The target was thioredoxin from Nosema.

Target sequence: MPLTVYKYAKKEQVEEKIKSLQTGAVIVFGIRPCGPCTVLESFINSWRPEISINLFELKAPEFEDMEDYRKKFDLKLFPTVSIVDKNMKIVETQIIPGGNKNVFINLVMKHKSLFE

Starting nanobody binder (both chains numbered sequentially): QVQLVESGGGSVQAGGSLRLSCAASGYTISDLVIGWFRQAPGKEREGVAALSSRDDYTYYADSVKGRFTVSLDNAKNTVYLQMNSLKPEDTALYYCAAIDYDYSAGYRPDGYAYWGQGTQVTVSA

Co-folded model of the target and the binder:
Amino acid sequence: MPLTVYKYAKKEQVEEKIKSLQTGAVIVFGIRPCGPCTVLESFINSWRPEISINLFELKAPEFEDMEDYRKKFDLKLFPTVSIVDKNMKIVETQIIPGGNKNVFINLVMKHKSLFE
Amino acid sequence: QVQLVESGGGSVQAGGSLRLSCAASGYTISDLVIGWFRQAPGKEREGVAALSSRDDYTYYADSVKGRFTVSLDNAKNTVYLQMNSLKPEDTALYYCAAIDYDYSAGYRPDGYAYWGQGTQVTVSA
Repeated sequence: MPLTVYKYAKKEQVEEKIKSLQTGAVIVFGIRPCGPCTVLESFINSWRPEISINLFELKAPEFEDMEDYRKKFDLKLFPTVSIVDKNMKIVETQIIPGGNKNVFINLVMKHKSLFE
Repeated sequence: QVQLVESGGGSVQAGGSLRLSCAASGYTISDLVIGWFRQAPGKEREGVAALSSRDDYTYYADSVKGRFTVSLDNAKNTVYLQMNSLKPEDTALYYCAAIDYDYSAGYRPDGYAYWGQGTQVTVSA
């Protein structure tokens, strides 16, 4: 499967998994309530990229450590997507207005070399 | 341009109830995410509740969960905050805030674009 989606409750699980993957990752940050978060999640469920991508859907309150990541990733508005390298260093972070799939795809594919 | 006007604040004894209103103009309220915030003197503004009108979804801070309820009246372009079982620590200036549906800031104030002037709630022991 070219897209693998991880949904963890704790930041330690996220960080351990990213370390183990040996590739970059896509982190999708969401909250409740957030209609555009739902729009983006629905697209991700149907998305079939032509390269292998590891994607982390972290949505408060199910993701319990969002406050720790608000400062780290400078999260103000949702949905927000970060591209990180294999060491979890932030490469780029963008707000995805309206959960717009084209803005999302463009961000991820701009950094496709991190996933290959 | 969105304009928000809060009303319904006042003084009440502990255990009492109040209903706050947030009337919107310049936008249809169902195209907004509405948040309720409060600020006690000397403290930072904190999130109380939020409503994504288009999703009919609500969020509540742990400190008010089970006591406060947010609701929407589309015909009046108004969001309500029903506050029950009020405690002295609920004393604060209460604000409604909004952002375009394309975004969510949840219960965090720093992402909201439009703010009302506030309505005072005072809960005596």

All structures and binding outcomes here were computed, not measured.

## Mutant 1: Ala105Tyr and Tyr107Arg

With Ala105Tyr and Tyr107Arg in the binder's CDR3 loop, predicted binding weakened. Neither the starting design nor the mutant was placed reliably on the target, so no contact could explain the decline. The starting sequence remained the working design.

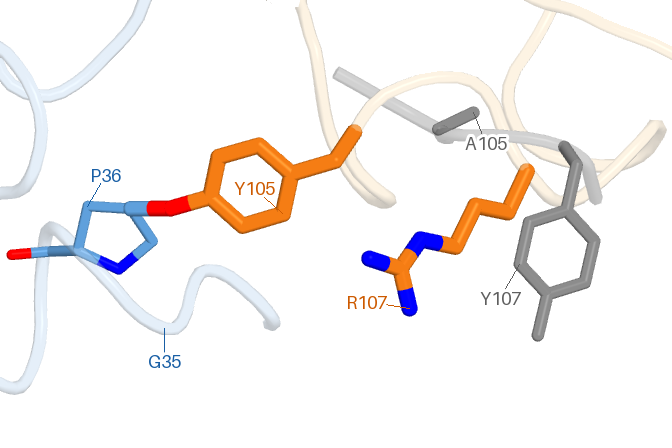
Ala105Tyr and Tyr107Arg near target Gly35 and Pro36, the old binder overlaid on the new pose, with old side chains gray, new ones orange and target residues blue. These views use one predicted model apiece and draw its polar contacts as dashes; some don't hold up in repeat predictions, and the text doesn't count them.

## Mutant 2: Asp55Leu

The Asp55Leu mutant was predicted to bind less strongly than the working design. A hydrophobic branch replaced a carboxylate in CDR2, but the binder's placement stayed uncertain and the cause unknown. The mutation was dropped.

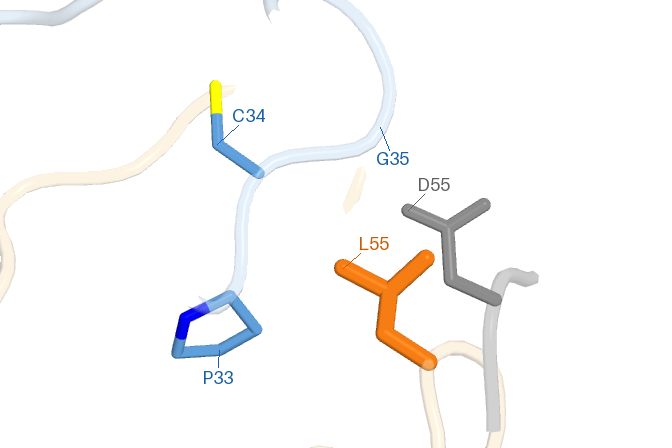
Asp55Leu beside target Pro33, Cys34 and Gly35.

## Mutant 3: Ser104Ile

Ser104Ile reduced predicted affinity. It exchanged a small CDR3 hydroxyl for nonpolar bulk, again without a dependable model of the complex. Serine was retained.

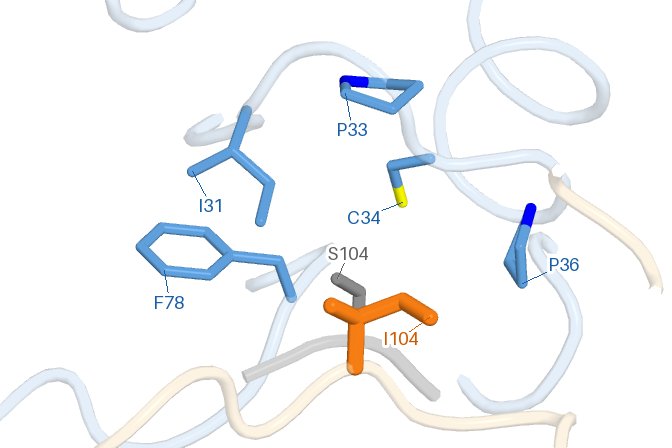
Ser104Ile with target Ile31, Pro33, Cys34, Pro36 and Phe78.

## Mutant 4: Tyr103Ser

As a result of Tyr103Ser, computed affinity decreased. CDR3 lost an aromatic ring, though the uncertain poses could not show what it had touched. Tyrosine stayed.

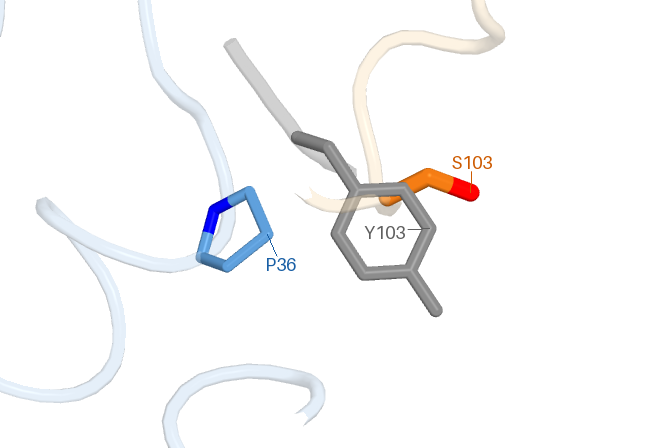
Tyr103Ser near target Pro36, the old binder overlaid on the new pose.

## Mutant 5: Asp102Gln

Giving the binder Asp102Gln brought a large predicted improvement in binding. A well-defined complex emerged, in which Gln102 of CDR3 rested against target Gly98 and formed a backbone-to-backbone hydrogen bond with it. Such a bond does not require glutamine, so the contacts did not fully explain the benefit. This mutant became the working design.

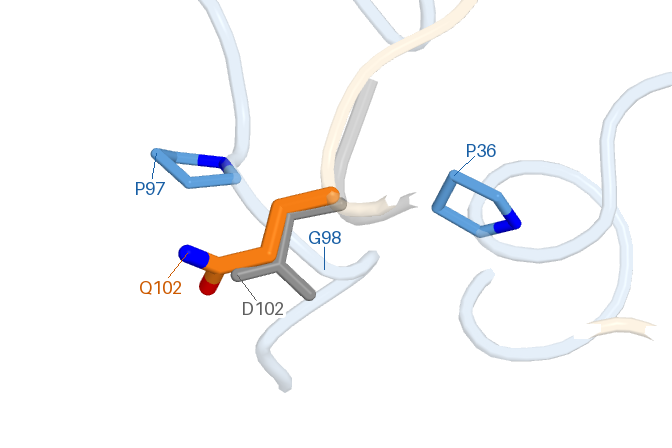
Asp102Gln with target Pro36, Pro97 and Gly98.

## Mutant 6: Tyr107Trp and Gly111Asp

Relative to the working design, Tyr107Trp with Gly111Asp made the predicted interaction much weaker. In CDR3, Tyr107 had hydrogen-bonded to target Glu67, while Gly111 had grazed target Lys76 and Leu77. The mutant no longer docked convincingly. Either the lost hydroxyl or the added side chain at 111 could have contributed, and the pair was discarded.

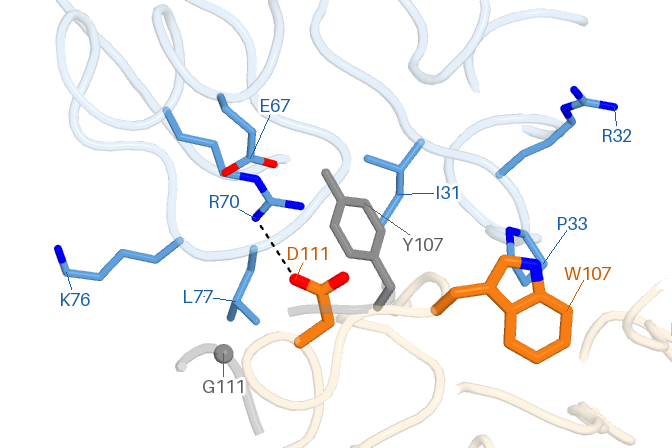
Tyr107Trp and Gly111Asp with target Ile31, Arg32, Pro33, Glu67, Arg70, Lys76 and Leu77.

## Mutant 7: Ile99Leu and Tyr107Trp

With Ile99Leu and Tyr107Trp in CDR3, predicted binding improved. Leu99 lay against target Leu77, as isoleucine had. Trp107 gave up the hydrogen bond to target Glu67 without finding a stable partner, and binder Asp110 lost its salt bridge to target Arg70. These contacts did not account for the gain, nor could either mutation be credited alone. Tryptophan was evidently tolerable here, which cast suspicion on Gly111Asp in the preceding mutant. Both mutations were carried forward.

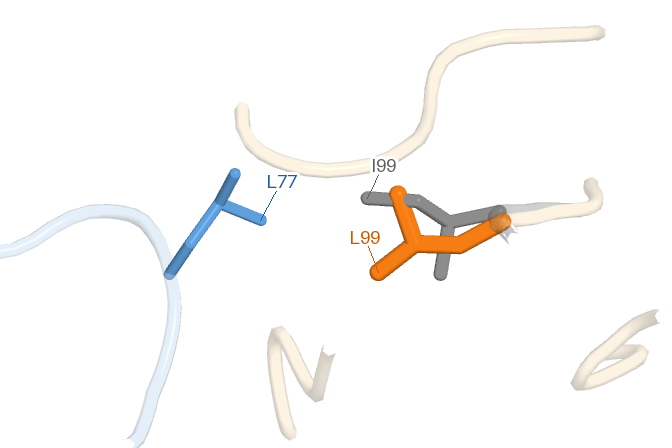
Ile99Leu beside target Leu77.

## Mutant 8: Arg108Tyr

The Arg108Tyr mutant was predicted to bind more strongly than the working design. Arg108 in CDR3 had formed a salt bridge with target Glu67, but had also pressed against the like-charged target Arg70. Tyrosine packed against Arg70 and target Phe78, and binder Asp110 recovered its bridge to Arg70. Relief of repulsion, together with aromatic packing, probably outweighed the lost ion pair. Tyr108 was kept.

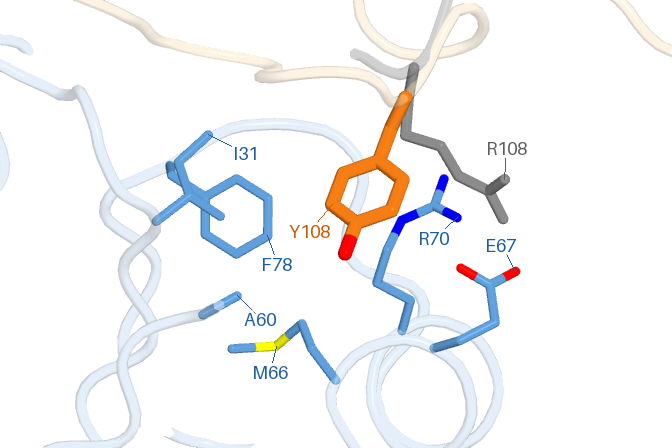
Arg108Tyr with target Ile31, Ala60, Met66, Glu67, Arg70 and Phe78.

## Mutant 9: Tyr59Asp and Leu99Ile

Tyr59Asp and Leu99Ile together were about neutral for predicted affinity. In CDR2, Asp59 only brushed target Pro33, which tyrosine had packed against, while Ile99 preserved the contact with target Leu77. Binder Gln102 gained packing on target Gly98, and binder Ser104 lost a hydrogen bond to the Pro33 backbone. Gains and losses may have balanced, and the working design was unchanged.

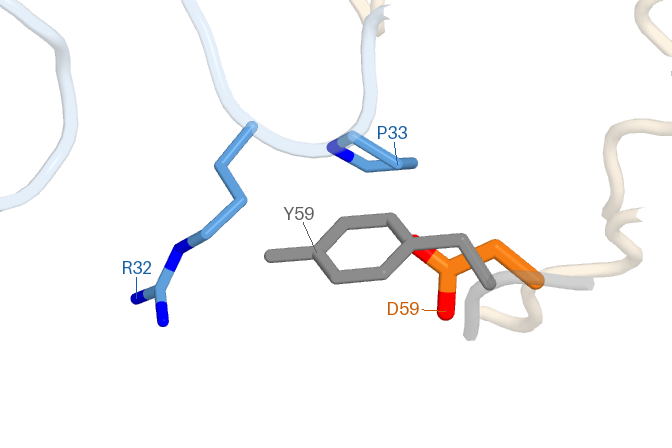
Tyr59Asp beside target Arg32 and Pro33.

## Mutant 10: Ala105Thr

As a result of Ala105Thr, computed affinity fell sharply. Ala105 in CDR3 had lightly touched target Ile31, Lys76, Leu77 and Phe78. Threonine added a hydrogen bond to the Lys76 backbone, and packing on Ile31 passed from binder Ser104 to Tyr108. The branched side chain may have disturbed a close fit at a cost the new bond could not repay. Alanine was retained.

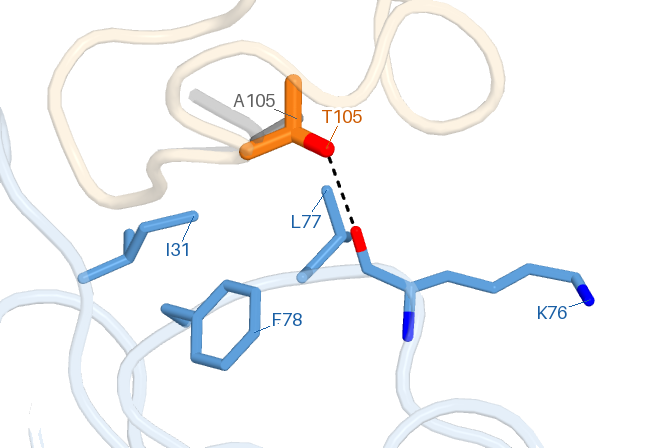
Ala105Thr among target Ile31, Lys76, Leu77 and Phe78.

## Mutant 11: Ser52Asp

Introducing Ser52Asp into CDR2 led to a predicted improvement in binding. Serine had made no lasting contact, whereas aspartate packed on target Pro33 and hydrogen-bonded to the backbone of target Gly35. A carboxylate suits an exposed backbone NH, and this bond plausibly anchored the loop.

The binder's neighboring residues rearranged: Ala50 and Asp55 took up Pro33 as Tyr59 left it, and Arg54 replaced Asp55 against Gly35. Binder Ser104 lost its packing on target Ile31. Asp52 joined the working design.

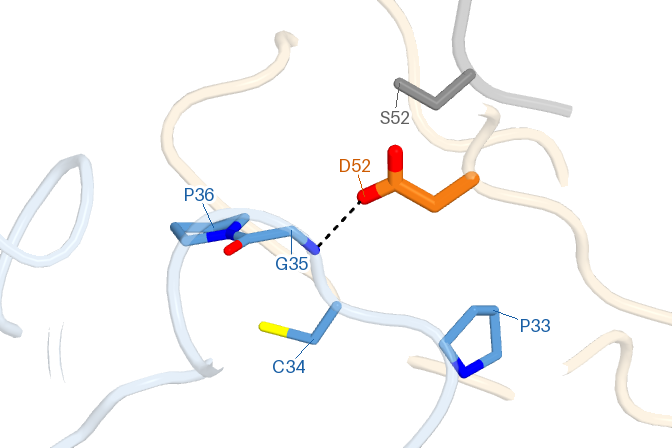
Ser52Asp with target Pro33, Cys34, Gly35 and Pro36.

## Mutant 12: Tyr108Glu and Gly111Lys

Relative to the working design, Tyr108Glu with Gly111Lys made the modelled interaction far weaker, leaving no reliable pose. Tyr108 had packed on target Ile31 and Arg70, and Gly111 had skimmed target Lys76 and Leu77. Glutamate removed the ring, while lysine may have brought crowding and like charge near Lys76. Their effects could not be separated, and neither was kept.

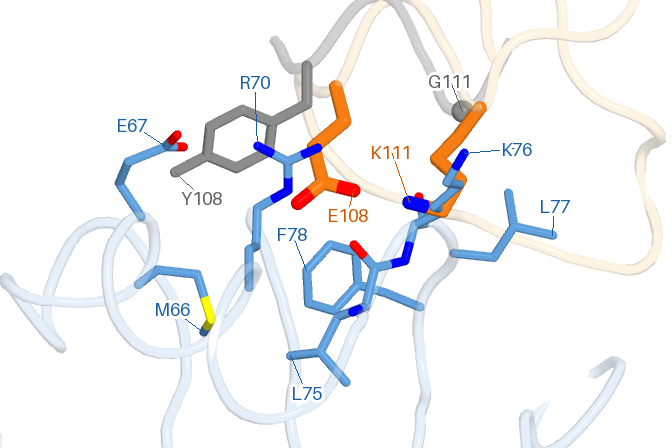
Tyr108Glu and Gly111Lys overlaid on the earlier pose, with target residues including Glu67, Arg70, Lys76, Leu77 and Phe78.

## Mutant 13: Asp55Gly

With Asp55Gly, predicted binding weakened greatly. Asp55 had packed on target Pro33 and hydrogen-bonded to the backbone of target Cys34, and glycine did neither. Binder Ala50 and Asp52 also lost their packing on Pro33, and Arg54 left target Gly35, suggesting that Asp55 had steadied much of CDR2. New packing of binder Tyr59 on Pro33 and Tyr108 on target Phe78 did not compensate. Aspartate stayed.

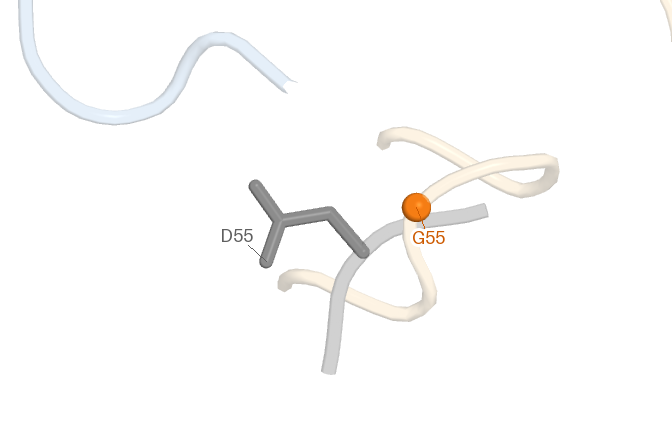
Asp55Gly, the old binder overlaid on the new pose, with no target residue near enough to draw.

## Mutant 14: Asp55Glu and Gln102Asp

The mutant carrying Asp55Glu and Gln102Asp was predicted to bind about as strongly as the working design. Glu55 traded the bond to target Cys34 for one to Thr38 and lay along target Pro33, Cys34 and Gly35. Asp102 kept the packing on target Pro97 and the backbone bond to Gly98, against which it also packed. Binder Arg54 and Tyr57 lost contact with target Gly35 and Pro61, respectively.

Glutamine at 102 thus appeared dispensable in this setting, although Glu55 might have masked a cost. Neither mutation was adopted.

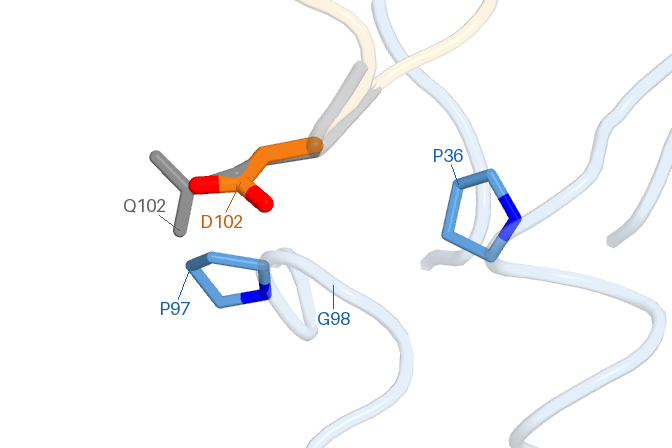
Gln102Asp with target Pro36, Pro97 and Gly98.

## Mutant 15: Arg54Phe

Arg54Phe greatly reduced predicted affinity. Phenylalanine packed on target Gly35 as arginine had, and binder Tyr57 lost contact with target Pro61. So small a change in contacts hardly explained the result, though arginine's charge or flexibility may have mattered in this acidic stretch of CDR2. Arginine was retained.

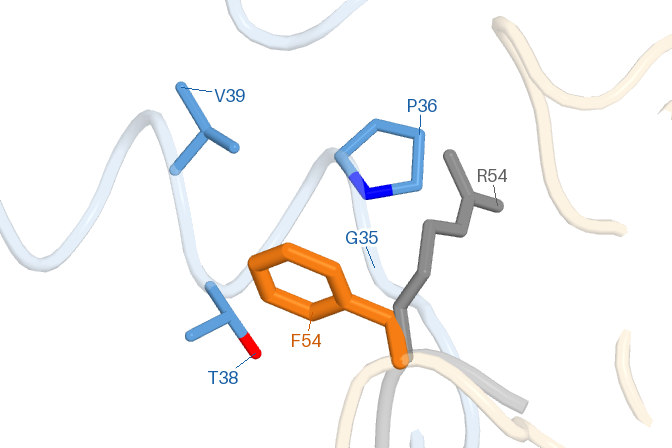
Arg54Phe with target Gly35, Pro36, Thr38 and Val39.

## Mutant 16: Tyr108Leu and Asp110Glu

As a result of Tyr108Leu and Asp110Glu, computed affinity decreased. Leu108 kept the packing on target Ile31 and Arg70 and added Phe78, while Glu110 preserved the salt bridge to Arg70. A flat ring or the shorter acid may have fitted better, but the contacts did not identify the cause. Both mutations were dropped.

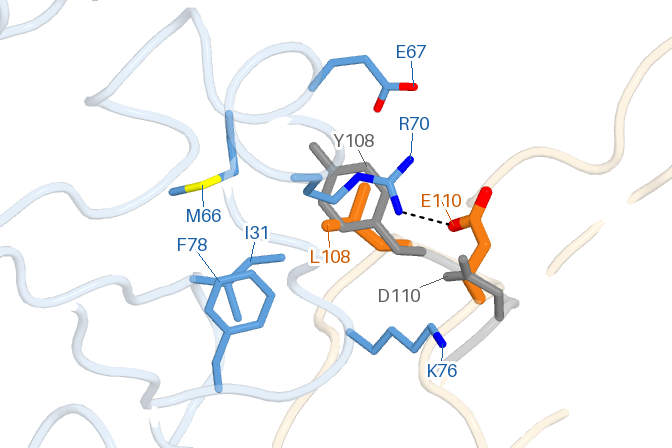
Tyr108Leu and Asp110Glu with target Ile31, Met66, Glu67, Arg70, Lys76 and Phe78.

## Mutant 17: Tyr103Phe

Exchanging the ring through Tyr103Phe produced essentially no change in predicted binding. Both residues packed against target Leu77, Ile95 and Pro97. This nonpolar patch seemed to need the ring rather than the hydroxyl, consistent with the earlier decline with serine. The working design kept tyrosine.

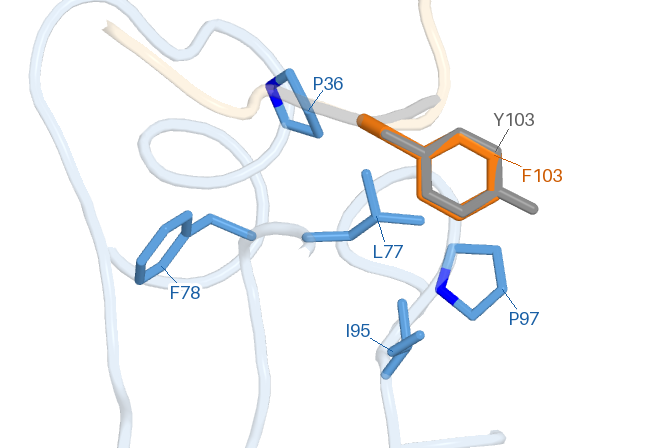
Tyr103Phe with target Pro36, Leu77, Phe78, Ile95 and Pro97.

## Mutant 18: Asp52Asn

Relative to the working design, Asp52Asn made the predicted interaction weaker. Asparagine merely grazed target Gly35, losing the bond to its backbone and the packing on target Pro33. Binder Arg54, Tyr57 and Gln102 also lost their packing on target Gly35, Pro61 and Pro97, respectively. Since the amide is similar in size, the carboxylate's charge and stronger hydrogen-bond acceptance probably mattered. Aspartate stayed.

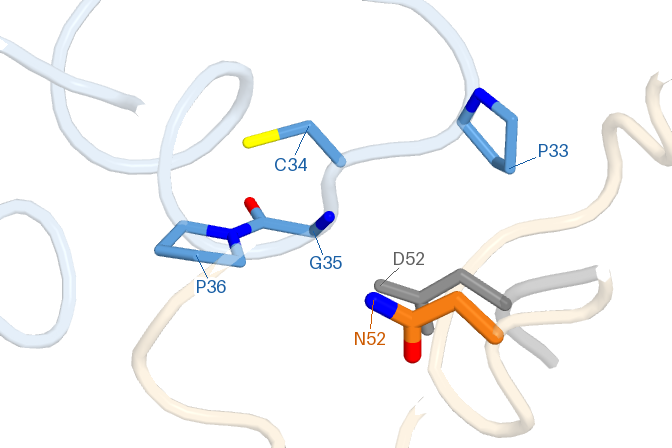
Asp52Asn with target Pro33, Cys34, Gly35 and Pro36.

## Recognition of the target

Mutant 11 was the best design overall, carrying Ser52Asp, Ile99Leu, Asp102Gln, Tyr107Trp and Arg108Tyr. It had a confidently modelled interface and far better predicted binding than the start.

Final sequence: QVQLVESGGGSVQAGGSLRLSCAASGYTISDLVIGWFRQAPGKEREGVAALDSRDDYTYYADSVKGRFTVSLDNAKNTVYLQMNSLKPEDTALYYCAALDYQYSAGWYPDGYAYWGQGTQVTVSA

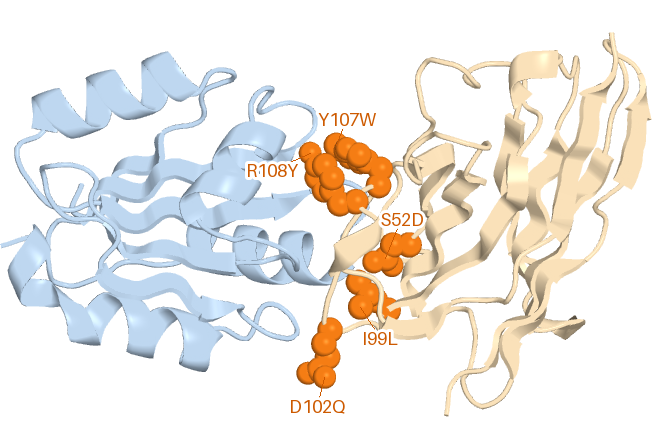
The final complex, target pale blue and binder pale orange, with side chains that differ from the start as orange spheres.

In CDR2, the predictions favored carboxylates facing the target's Pro33–Cys34–Gly35 segment: aspartate at 52 and aspartate, or possibly glutamate, at 55. Binder Ala50, Arg54 and Tyr57 supplied the surrounding packing.

In CDR3, they favored an aromatic ring at 103 against target Leu77, Ile95 and Pro97, with leucine or isoleucine at 99 also meeting Leu77. Binder Tyr108 and Asp110 engaged target Arg70 through packing and a salt bridge, and Trp107 ultimately lay against target Ile31, Ala60 and Pro61. Backbone pairing joined binder residue 102 to target Gly98, and binder Ser104 to target Phe78, with Ser104 also bonding to the Pro33 backbone.

The predictions disfavored positive charge at 108, larger residues at 104 and 105, phenylalanine at 54, and loss of the acid at 52 or 55. Charged replacements for Gly111 also appeared best avoided, although they were tested only alongside other mutations.